# Design review: a helical minibinder against a DtxR-family repressor

The starting design is a 92-residue minibinder that lays its second and third helices across a largely helical surface of its target, an iron (metal) dependent repressor of the DtxR family from Bacillota. Every structure and outcome here is computed, and none is measured.

Target sequence: MISVNSSRENYIQAIYRLSSEVGYTTNKEISDFFKISKSSASEMVKKLKSENYLEVENKQISLTNEGVELAEKIISAHRIWEYFLSEYLDMSLEEIHKQSDLLEHVTDDELLEKLNKFLNYPKKCPCGEIIYENK

Starting design: NHISAAETARIMNGIFERHEENELVRVLRTIFEAAEARLARRPQLADEFDVSVIALAMILLNHIPSLSEEERRQLRELIRLLDEQRRRRQQQ

This is the structural model for those sequences.
């Protein structure tokens, strides 16, 4: 259950990161990042393109506006959970990263806003990274 | 209409036990136990505990399809009670 949605969203996040410098990435970079075959990476890229999260042109893979919006929401959810777990529940850094990786994929807009409002819309996670939802 | 942390724990732990094979449920249990431990050390953090439980209950309702209708009713009522008691604290 969680693994299917996690896999798609992990690709969106990875592509966001991999494409940050030049605006695109490649199937090779994606397959190398996940340590999987090029055919497995290509299958997921095809699926995400069909869902309107990616564009593919001349072997260059980039996020659509919808893909960027999803990536930044997932990253924001991750960082908001890190803030909550660190500041309010006294969890260790290792546990925080592990739990936030799973929780980001099950945090819909309503839940994200409830947490955000409770936390008074923090601008940065404890690691100092920007929470895009609140910038 | 108040609900104690002990009754909250009875409901949540019952659901966690019945669905322990689900990886997400095990994650939520870990977070709940951290919230319980924090409340035990600092009872004044009742609001933070209630927020934690509301968040976990919302995730369970939306992402654990194996929940029974009774479990869904319990979680919805729990969210309602916790939201209400948070509102009452804020009016003080």
């Amino acid at each position: 259950m969680i693994s299917v949605n996690s896999s798609r969203e992990n690709y969106i996040q990875a592509i966001y990161r991999l494409s940050s410098e030049v605006g695109y990435t490649t199937n090779k970079e994606i397959s190398d990042f996940f340590k999987i075959s090029k055919s497995s990476a290509s299958e997921m890229v095809k699926k995400l393109k069909s869902e309107n999260y990616l564009e593919v042109e001349n072997k260059q893979i980039s996020l659509t506006n919808e893909g960027v919006e999803l990536a930044e929401k997932i990253i924001s959810a991750h960082r908001i959970w890190e803030y909550f777990l660190s500041e309010y529940l006294d969890m260790s850094l290792e546990e925080i990263h592990k739990q936030s990786d799973l929780l980001e994929h099950v945090t819909d807009d309503e839940l994200l806003e409830k947490l955000n409002k409770f936390l008074n819309y923090p601008k940065k996670c404890p690691c100092g990274e920007i929470i895009y939802e609140n910038k | 209409n108040h609900i104690s942390a002990a009754e909250t724990a009875r409901i949540m732990n019952g659901i966690f036990e019945r669905h322990e094979e689900n990886e997400l449920v095990r994650v939520l249990r870990t977070i709940f136990e951290a919230a319980e431990a924090r409340l035990a050390r600092r009872p004044q953090l009742a609001d933070e505990f209630d927020v934690s439980v509301i968040a976990l209950a919302m995730i369970l309702l939306n992402h654990i399809p194996s929940l029974s209708e009774e479990e869904r009713r319990q979680l919805r009522e729990l969210i309602r009670l916790l939201d209400e008691q948070r509102r009452r604290r804020q009016q003080q």

On binder helix 2, Leu24, Val27 and Ile31 cover a nonpolar patch of target Val106, Leu102, Leu103 and Leu85, while Arg38 and Arg41 form salt bridges with target Asp90. Helix 3 runs from the target's aromatic Tyr88, Phe84 and Phe118, past Trp81 and Leu111, to hydrogen bonds with Asp108 and the Val106 backbone. Each trial makes substitutions in the incumbent, the best binder design so far.

## 1. Ala35→Val

Ala35, on helix 2, only grazes target Leu89. Valine is predicted to weaken binding, so the starting design stays. The variant cannot be placed reliably on the target; a β-branched side chain may fit poorly here or strain the helix.

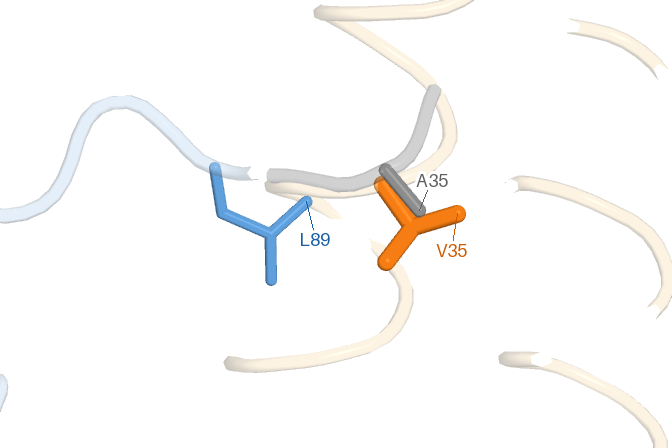
Ala35→Val beside target Leu89, with the old side chain gray, the new one orange and the target's residues blue. Each close-up shows one of several predicted models, with close polar atoms joined by dashes; the text goes by what most predictions agree on, which may be fewer bonds.

## 2. Ser52→Ala

Ser52, on helix 3, rests against target Phe84. The substitution is predicted to strengthen binding greatly, and this variant becomes the incumbent.

Ala52 keeps the Phe84 contact. Elsewhere, binder Ile54 reaches target Lys114, and binder Arg38 loses its hydrogen bond to the backbone of target Glu87. Alanine probably helps by sparing the cost of burying a hydroxyl against an aromatic ring, and by favoring the helix.

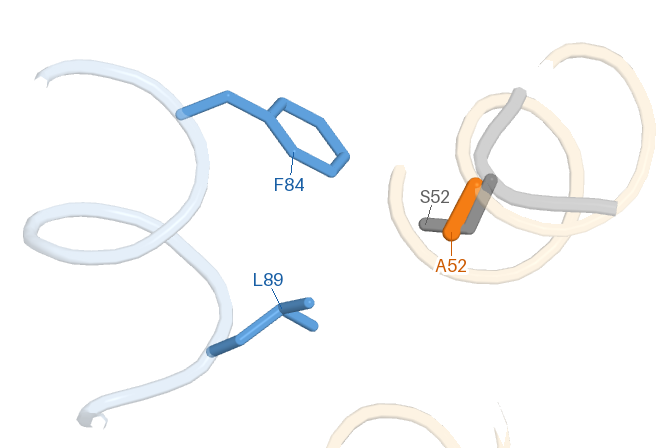
Ser52→Ala with target Phe84 and Leu89.

## 3. Glu48→Asp and Ala55→Val

On helix 3, Glu48 lies against target Tyr88 and Phe118, and Ala55 against target Trp81. Together the substitutions are predicted to weaken binding sharply, and both are dropped. No dependable bound arrangement emerges. Aspartate offers the rings less nonpolar surface than glutamate and suits helices less well, which may matter, but this trial cannot separate the two changes.

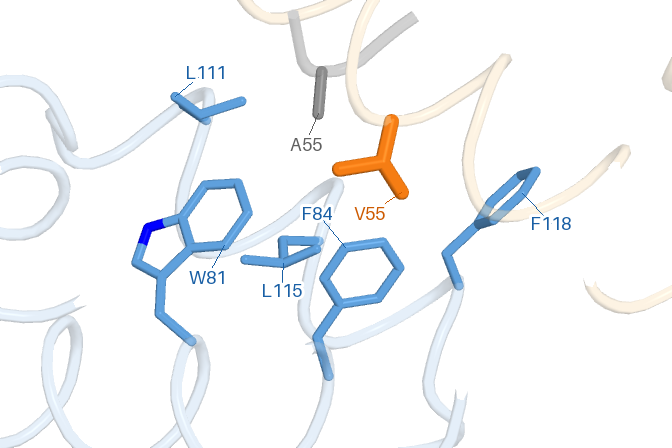
Ala55→Val among target Trp81, Phe84, Leu111, Leu115 and Phe118.

## 4. Arg38→Tyr and Asn62→Gln

Arg38 leans on target Tyr88, while Asn62 hydrogen-bonds to Asp108 in a target loop. A large loss of binding is predicted, and the incumbent stands. The variant's position on the target is uncertain. Removing a positive charge near target Asp90 could be responsible, as could lengthening the amide that meets Asp108.

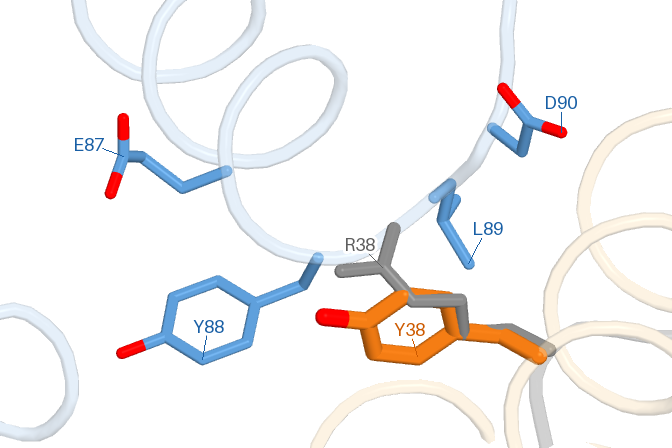
Arg38→Tyr beside target Glu87, Tyr88, Leu89 and Asp90.

## 5. Val51→Phe and His63→Asn

Val51 contacts target Phe84 and Phe118. Further along helix 3, His63 touches target Val106 and hydrogen-bonds to its backbone. Predicted binding is about the same, so neither substitution is adopted.

Phe51 adds contacts with target Lys114 and Leu115, while Asn63 loses the hydrogen bond. Binder Ile54 and Asp83 both let go of target Lys114, and binder Ala55 leaves target Trp81, so gains and losses may cancel.

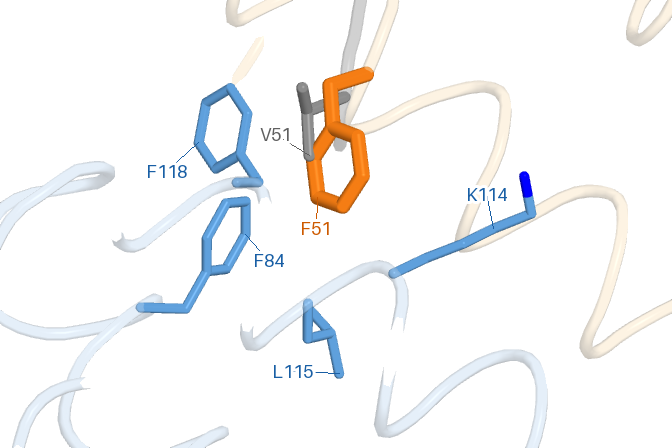
Val51→Phe with target Phe84, Lys114, Leu115 and Phe118.

## 6. His63→Asn

His63, with its hydrogen bond to the backbone of target Val106, now changes alone. The substitution is predicted to leave binding essentially unchanged, and histidine stays. Asn63 still touches Val106 without the hydrogen bond. That bond therefore seems to add little, and by extension Phe51 was probably near neutral in trial 5.

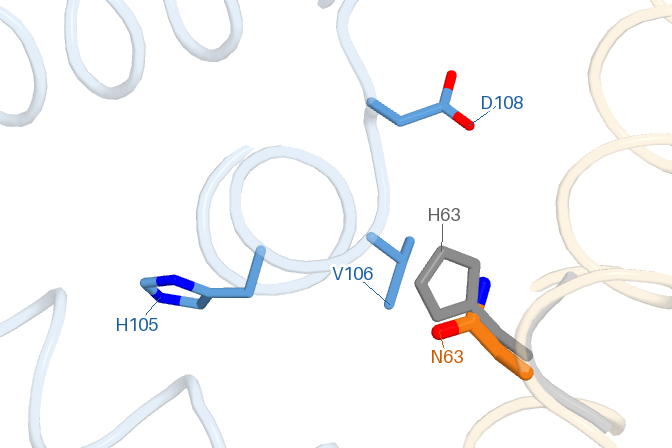
His63→Asn near target His105, Val106 and Asp108.

## 7. Leu24→Trp

Leu24, on helix 2, sits against target Val106. Tryptophan is predicted to weaken binding severely and is not kept. It retains Val106 and also reaches target Ile2 and Leu102, while binder Ile54 loses target Lys114. These contacts do not explain so large a drop, though the bulky indole may be awkward to accommodate.

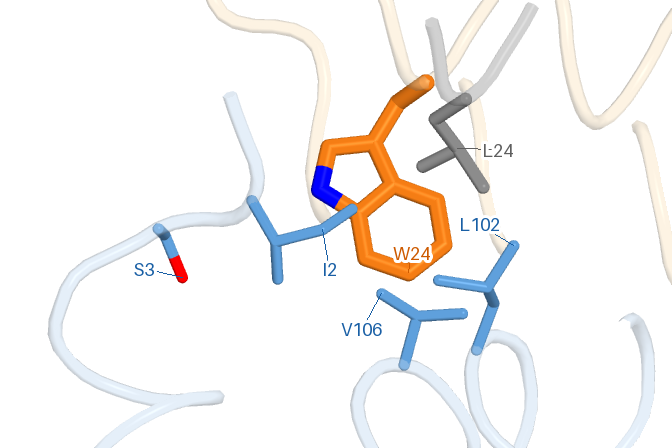
Leu24→Trp with target Ile2, Ser3, Leu102 and Val106.

## 8. Ile31→Glu

In the incumbent, Ile31 of helix 2 meets target Leu103. Predicted binding is far weaker with glutamate, so isoleucine remains. The variant has no trustworthy placement. A likely cause is that a carboxylate among the target's leucines gives up its water without gaining a charged partner.

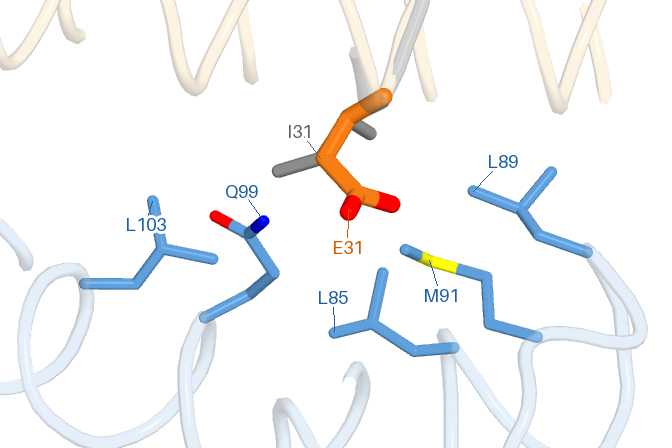
Ile31→Glu, overlaid on the earlier design's pose, with target Leu85, Leu89, Met91, Gln99 and Leu103.

## 9. Ile31→Met

The same isoleucine, against target Leu103, is exchanged for a flexible nonpolar side chain. This is predicted to weaken binding greatly, and the incumbent holds. Again the complex cannot be modelled with confidence. With both glutamate and methionine disfavored, the site appears to need isoleucine's compact, branched shape as well as its hydrophobicity.

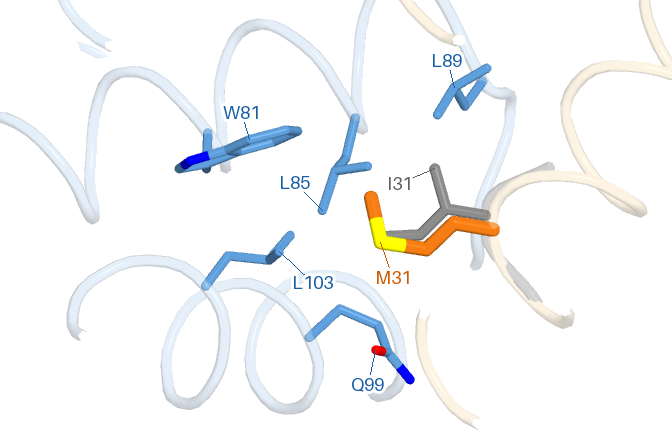
Ile31→Met among target Trp81, Leu85, Leu89, Gln99 and Leu103.

## 10. Glu48→Val and Val51→Phe

Glu48 touches target Tyr88 and Phe118; one turn along, Val51 touches target Phe84 and Phe118. The pair is predicted to strengthen binding, and both join Ala52 in the new incumbent.

Val48 keeps only Tyr88, while Phe51 spans target Phe84, Lys114, Leu115 and Phe118. As in trial 5, binder Ile54, Ala55 and Asp83 give up contacts. Since Phe51 looked neutral there, removing a charge beside the aromatic cluster is a plausible source of the gain, but Val48 is not tested alone and the two may cooperate.

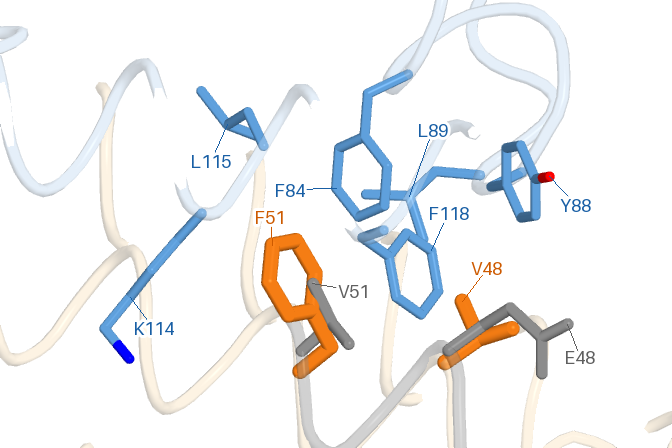
Glu48→Val and Val51→Phe with target Phe84, Tyr88, Leu89, Lys114, Leu115 and Phe118.

## 11. Ala35→Arg and Arg38→Ile

Ala35 now rests on target Leu89. Arg38 contacts target Leu89 and Asp90 and hydrogen-bonds to the Tyr88 backbone. The prediction is much weaker binding, and the pair is discarded.

Arg35 hardly reaches Leu89, and Ile38 stays against Leu89 and Asp90 but cannot make the hydrogen bond. Moving the arginine back one turn apparently fails to replace its interactions, although either substitution could carry the loss.

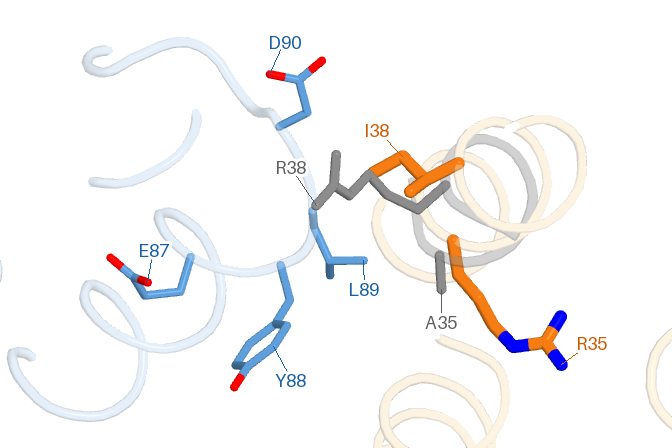
Ala35→Arg and Arg38→Ile beside target Glu87, Tyr88, Leu89 and Asp90.

## 12. Asn62→Arg and Asp83→Glu

Asn62 hydrogen-bonds to target Asp108, and Asp83, on binder helix 4, just brushes target Lys114. No appreciable change in binding is predicted, so the incumbent stays. Arg62 forms salt bridges with target Asp108 and Glu110, and Glu83 forms one with Lys114. Such pairs may only repay the cost of shedding water and ordering long side chains.

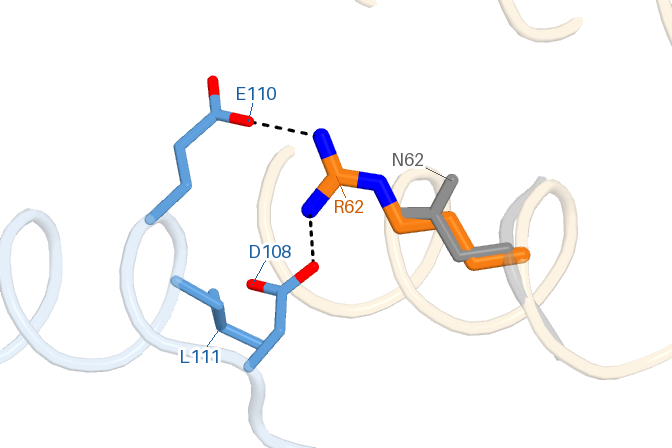
Asn62→Arg with target Asp108, Glu110 and Leu111.

## 13. Val27→Ser and Ala55→Trp

Val27 lies against target Gln99 and Leu103, while Ala55 has only marginal contact with target Trp81 and Leu111. Binding is predicted to hold roughly steady, and neither change is carried forward.

Ser27 hydrogen-bonds to Gln99. Trp55 spreads over target Trp81, Phe84, Leu111, Leu115 and Phe118, but binder Phe51 loses target Phe84, Lys114 and Leu115. The two large rings seem to compete for one surface.

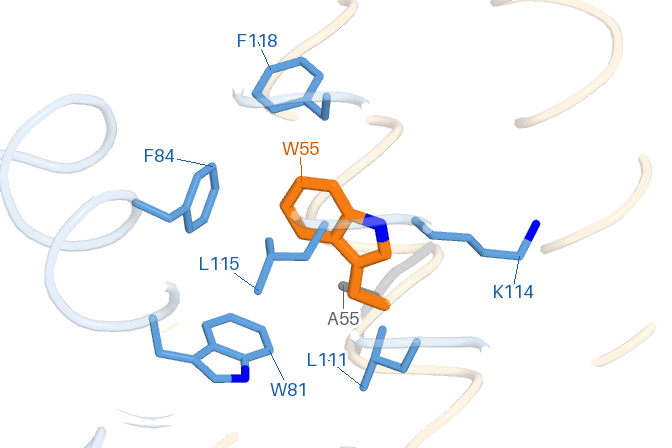
Ala55→Trp among target Trp81, Phe84, Leu111, Lys114, Leu115 and Phe118.

## 14. Arg41→Met

Arg41, on helix 2, has only a glancing contact with target Asp90 in the incumbent. Methionine makes little difference to predicted binding and is not adopted. It finds no consistent partner on the target, suggesting that this position is peripheral.

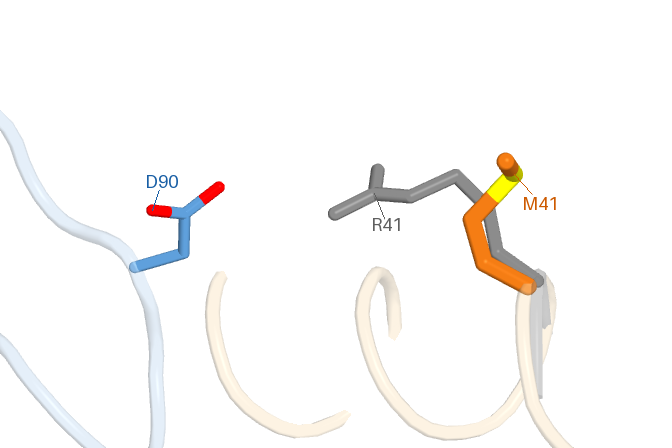
Arg41→Met near target Asp90.

## 15. Glu23→Leu and Ile59→Gly

Glu23, on helix 2, touches target Leu102; Ile59, on helix 3, nestles among target Trp81, Val106 and Leu111. These substitutions are predicted to weaken binding drastically, leaving the incumbent in place. No reliable complex results. Glycine would empty a hydrophobic site and loosen the helix, making it the likelier cause, but a role for Leu23 cannot be excluded.

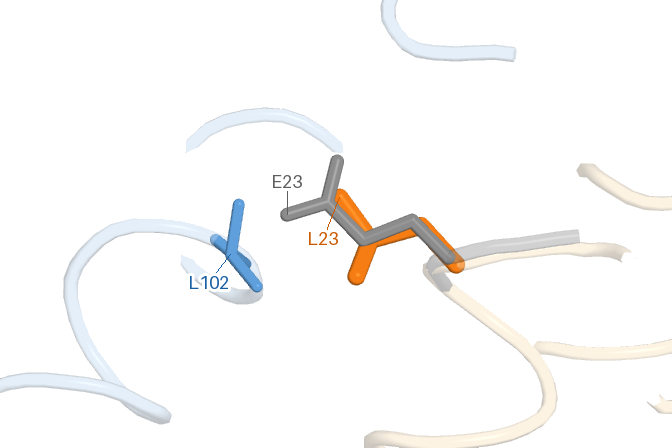
Glu23→Leu beside target Leu102.

## 16. Val27→Ile

Val27, against target Gln99 and Leu103, grows by one carbon. Predicted binding stays level, and valine is retained. Ile27 keeps Gln99 and trades Leu103 for target Leu102, apparently an even exchange of nonpolar contact.

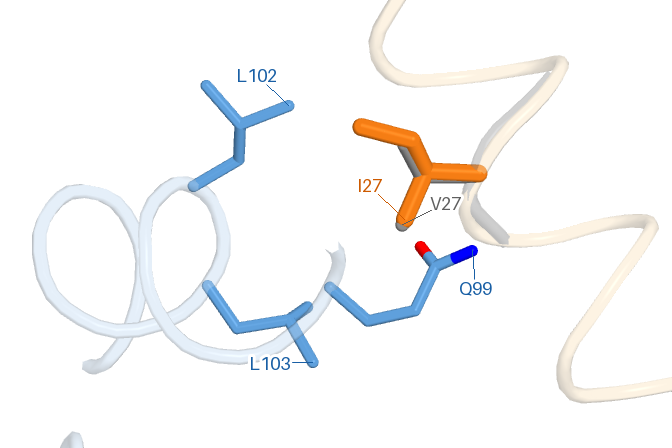
Val27→Ile with target Gln99, Leu102 and Leu103.

## 17. Arg38→Lys

Arg38 hydrogen-bonds to the backbone of target Tyr88 and lies along Leu89 and Asp90. Lysine is predicted to bind about equally well, so arginine stays. Lys38 preserves the hydrogen bond, loses Leu89 and forms a salt bridge with Asp90. Set beside trials 4 and 11, this suggests that a long, positively charged donor suits the spot, though both of those trials included a second change.

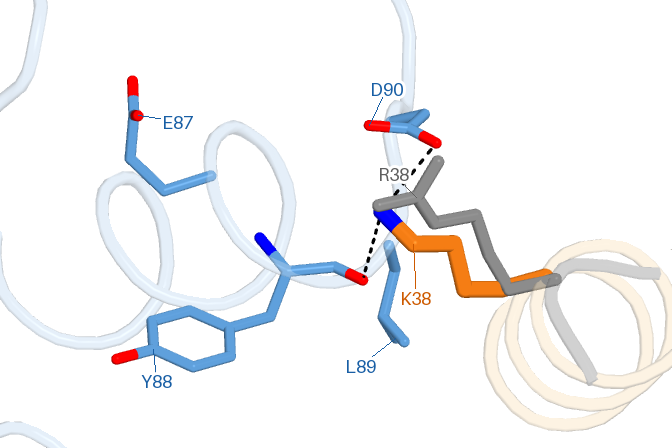
Arg38→Lys beside target Glu87, Tyr88, Leu89 and Asp90.

## 18. Ala35→Met and Arg86→Lys

Ala35 contacts target Leu89, and Arg86, on binder helix 4, lies against target Phe118. The combination is predicted to weaken binding and is set aside.

Met35 still meets Leu89, but Lys86 makes no lasting target contact. Binder Ala52 and Ile59 also lose target Phe84 and Trp81, respectively. Extra bulk at position 35 may shift the helices, consistent with trials 1 and 11, or the missing arginine contact may matter.

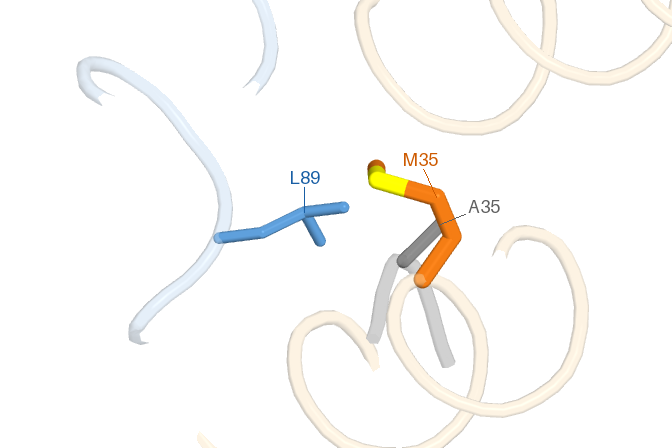
Ala35→Met with target Leu89.

## 19. Ala55→Val

Ala55, which skims target Trp81 and Leu111, changes alone. The predicted effect on binding is negligible, and alanine remains.

Val55 settles against both residues. Binder Arg38 gains a salt bridge to target Asp90 but leaves Leu89, and binder Asn62 loses its hydrogen bond to target Asp108. This tolerance points toward Asp48 as the problem in trial 3, although the surrounding design has since changed.

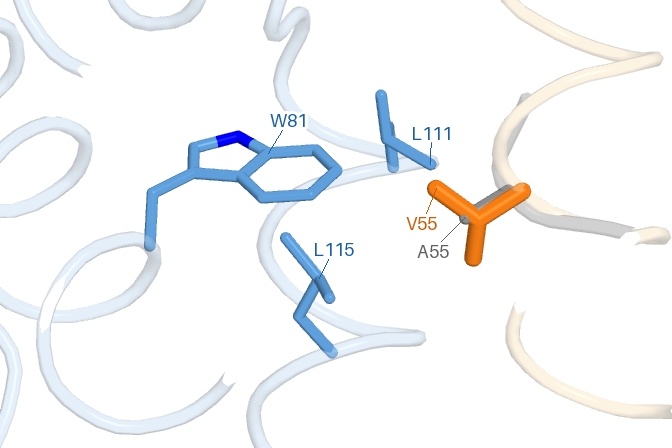
Ala55→Val with target Trp81, Leu111 and Leu115.

## The final design and what the target wants

The best design is that of trial 10. It carries Glu48→Val, Val51→Phe and Ser52→Ala, has a confidently modelled interface, and is predicted to bind far more strongly than the start.

Final design: NHISAAETARIMNGIFERHEENELVRVLRTIFEAAEARLARRPQLADVFDFAVIALAMILLNHIPSLSEEERRQLRELIRLLDEQRRRRQQQ

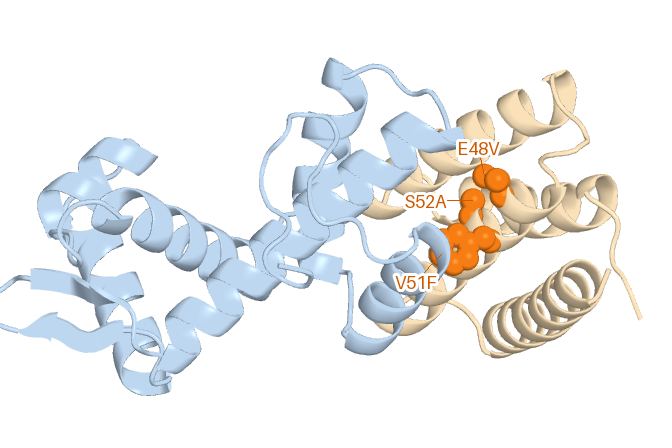
The final complex, with the target pale blue, the binder pale orange and the side chains of Val48, Phe51 and Ala52 as orange spheres.

The predictions favor a closely fitted nonpolar face on binder helices 2 and 3. The clearest gain is alanine at position 52, against target Phe84. Valine at 48 and phenylalanine at 51 are favored as a pair over target Tyr88, Phe84 and Phe118. Helix 2 does best with leucine at 24 against target Val106, isoleucine at 31 against Leu85 and Leu103, and a small alanine at 35 against Leu89. Binder Ile59 also appears worth keeping, on the evidence of one paired trial; Met58, against target Glu110, Leu111 and Lys114, is untested.

Among the binder's polar positions, the predictions favor arginine or lysine at 38, where either reaches the backbone of target Tyr88. Positions 27, 41, 55, 62 and 63 each accept at least one alternative, alone or in a pair, without predicted benefit.

The predictions disfavor tryptophan at 24, glutamate or methionine at 31 and added bulk at 35, and probably aspartate at 48 and glycine at 59. Extra contacts and salt bridges do not in themselves strengthen predicted binding; side chains matched in size and polarity to the target's hydrophobic surface appear to matter more.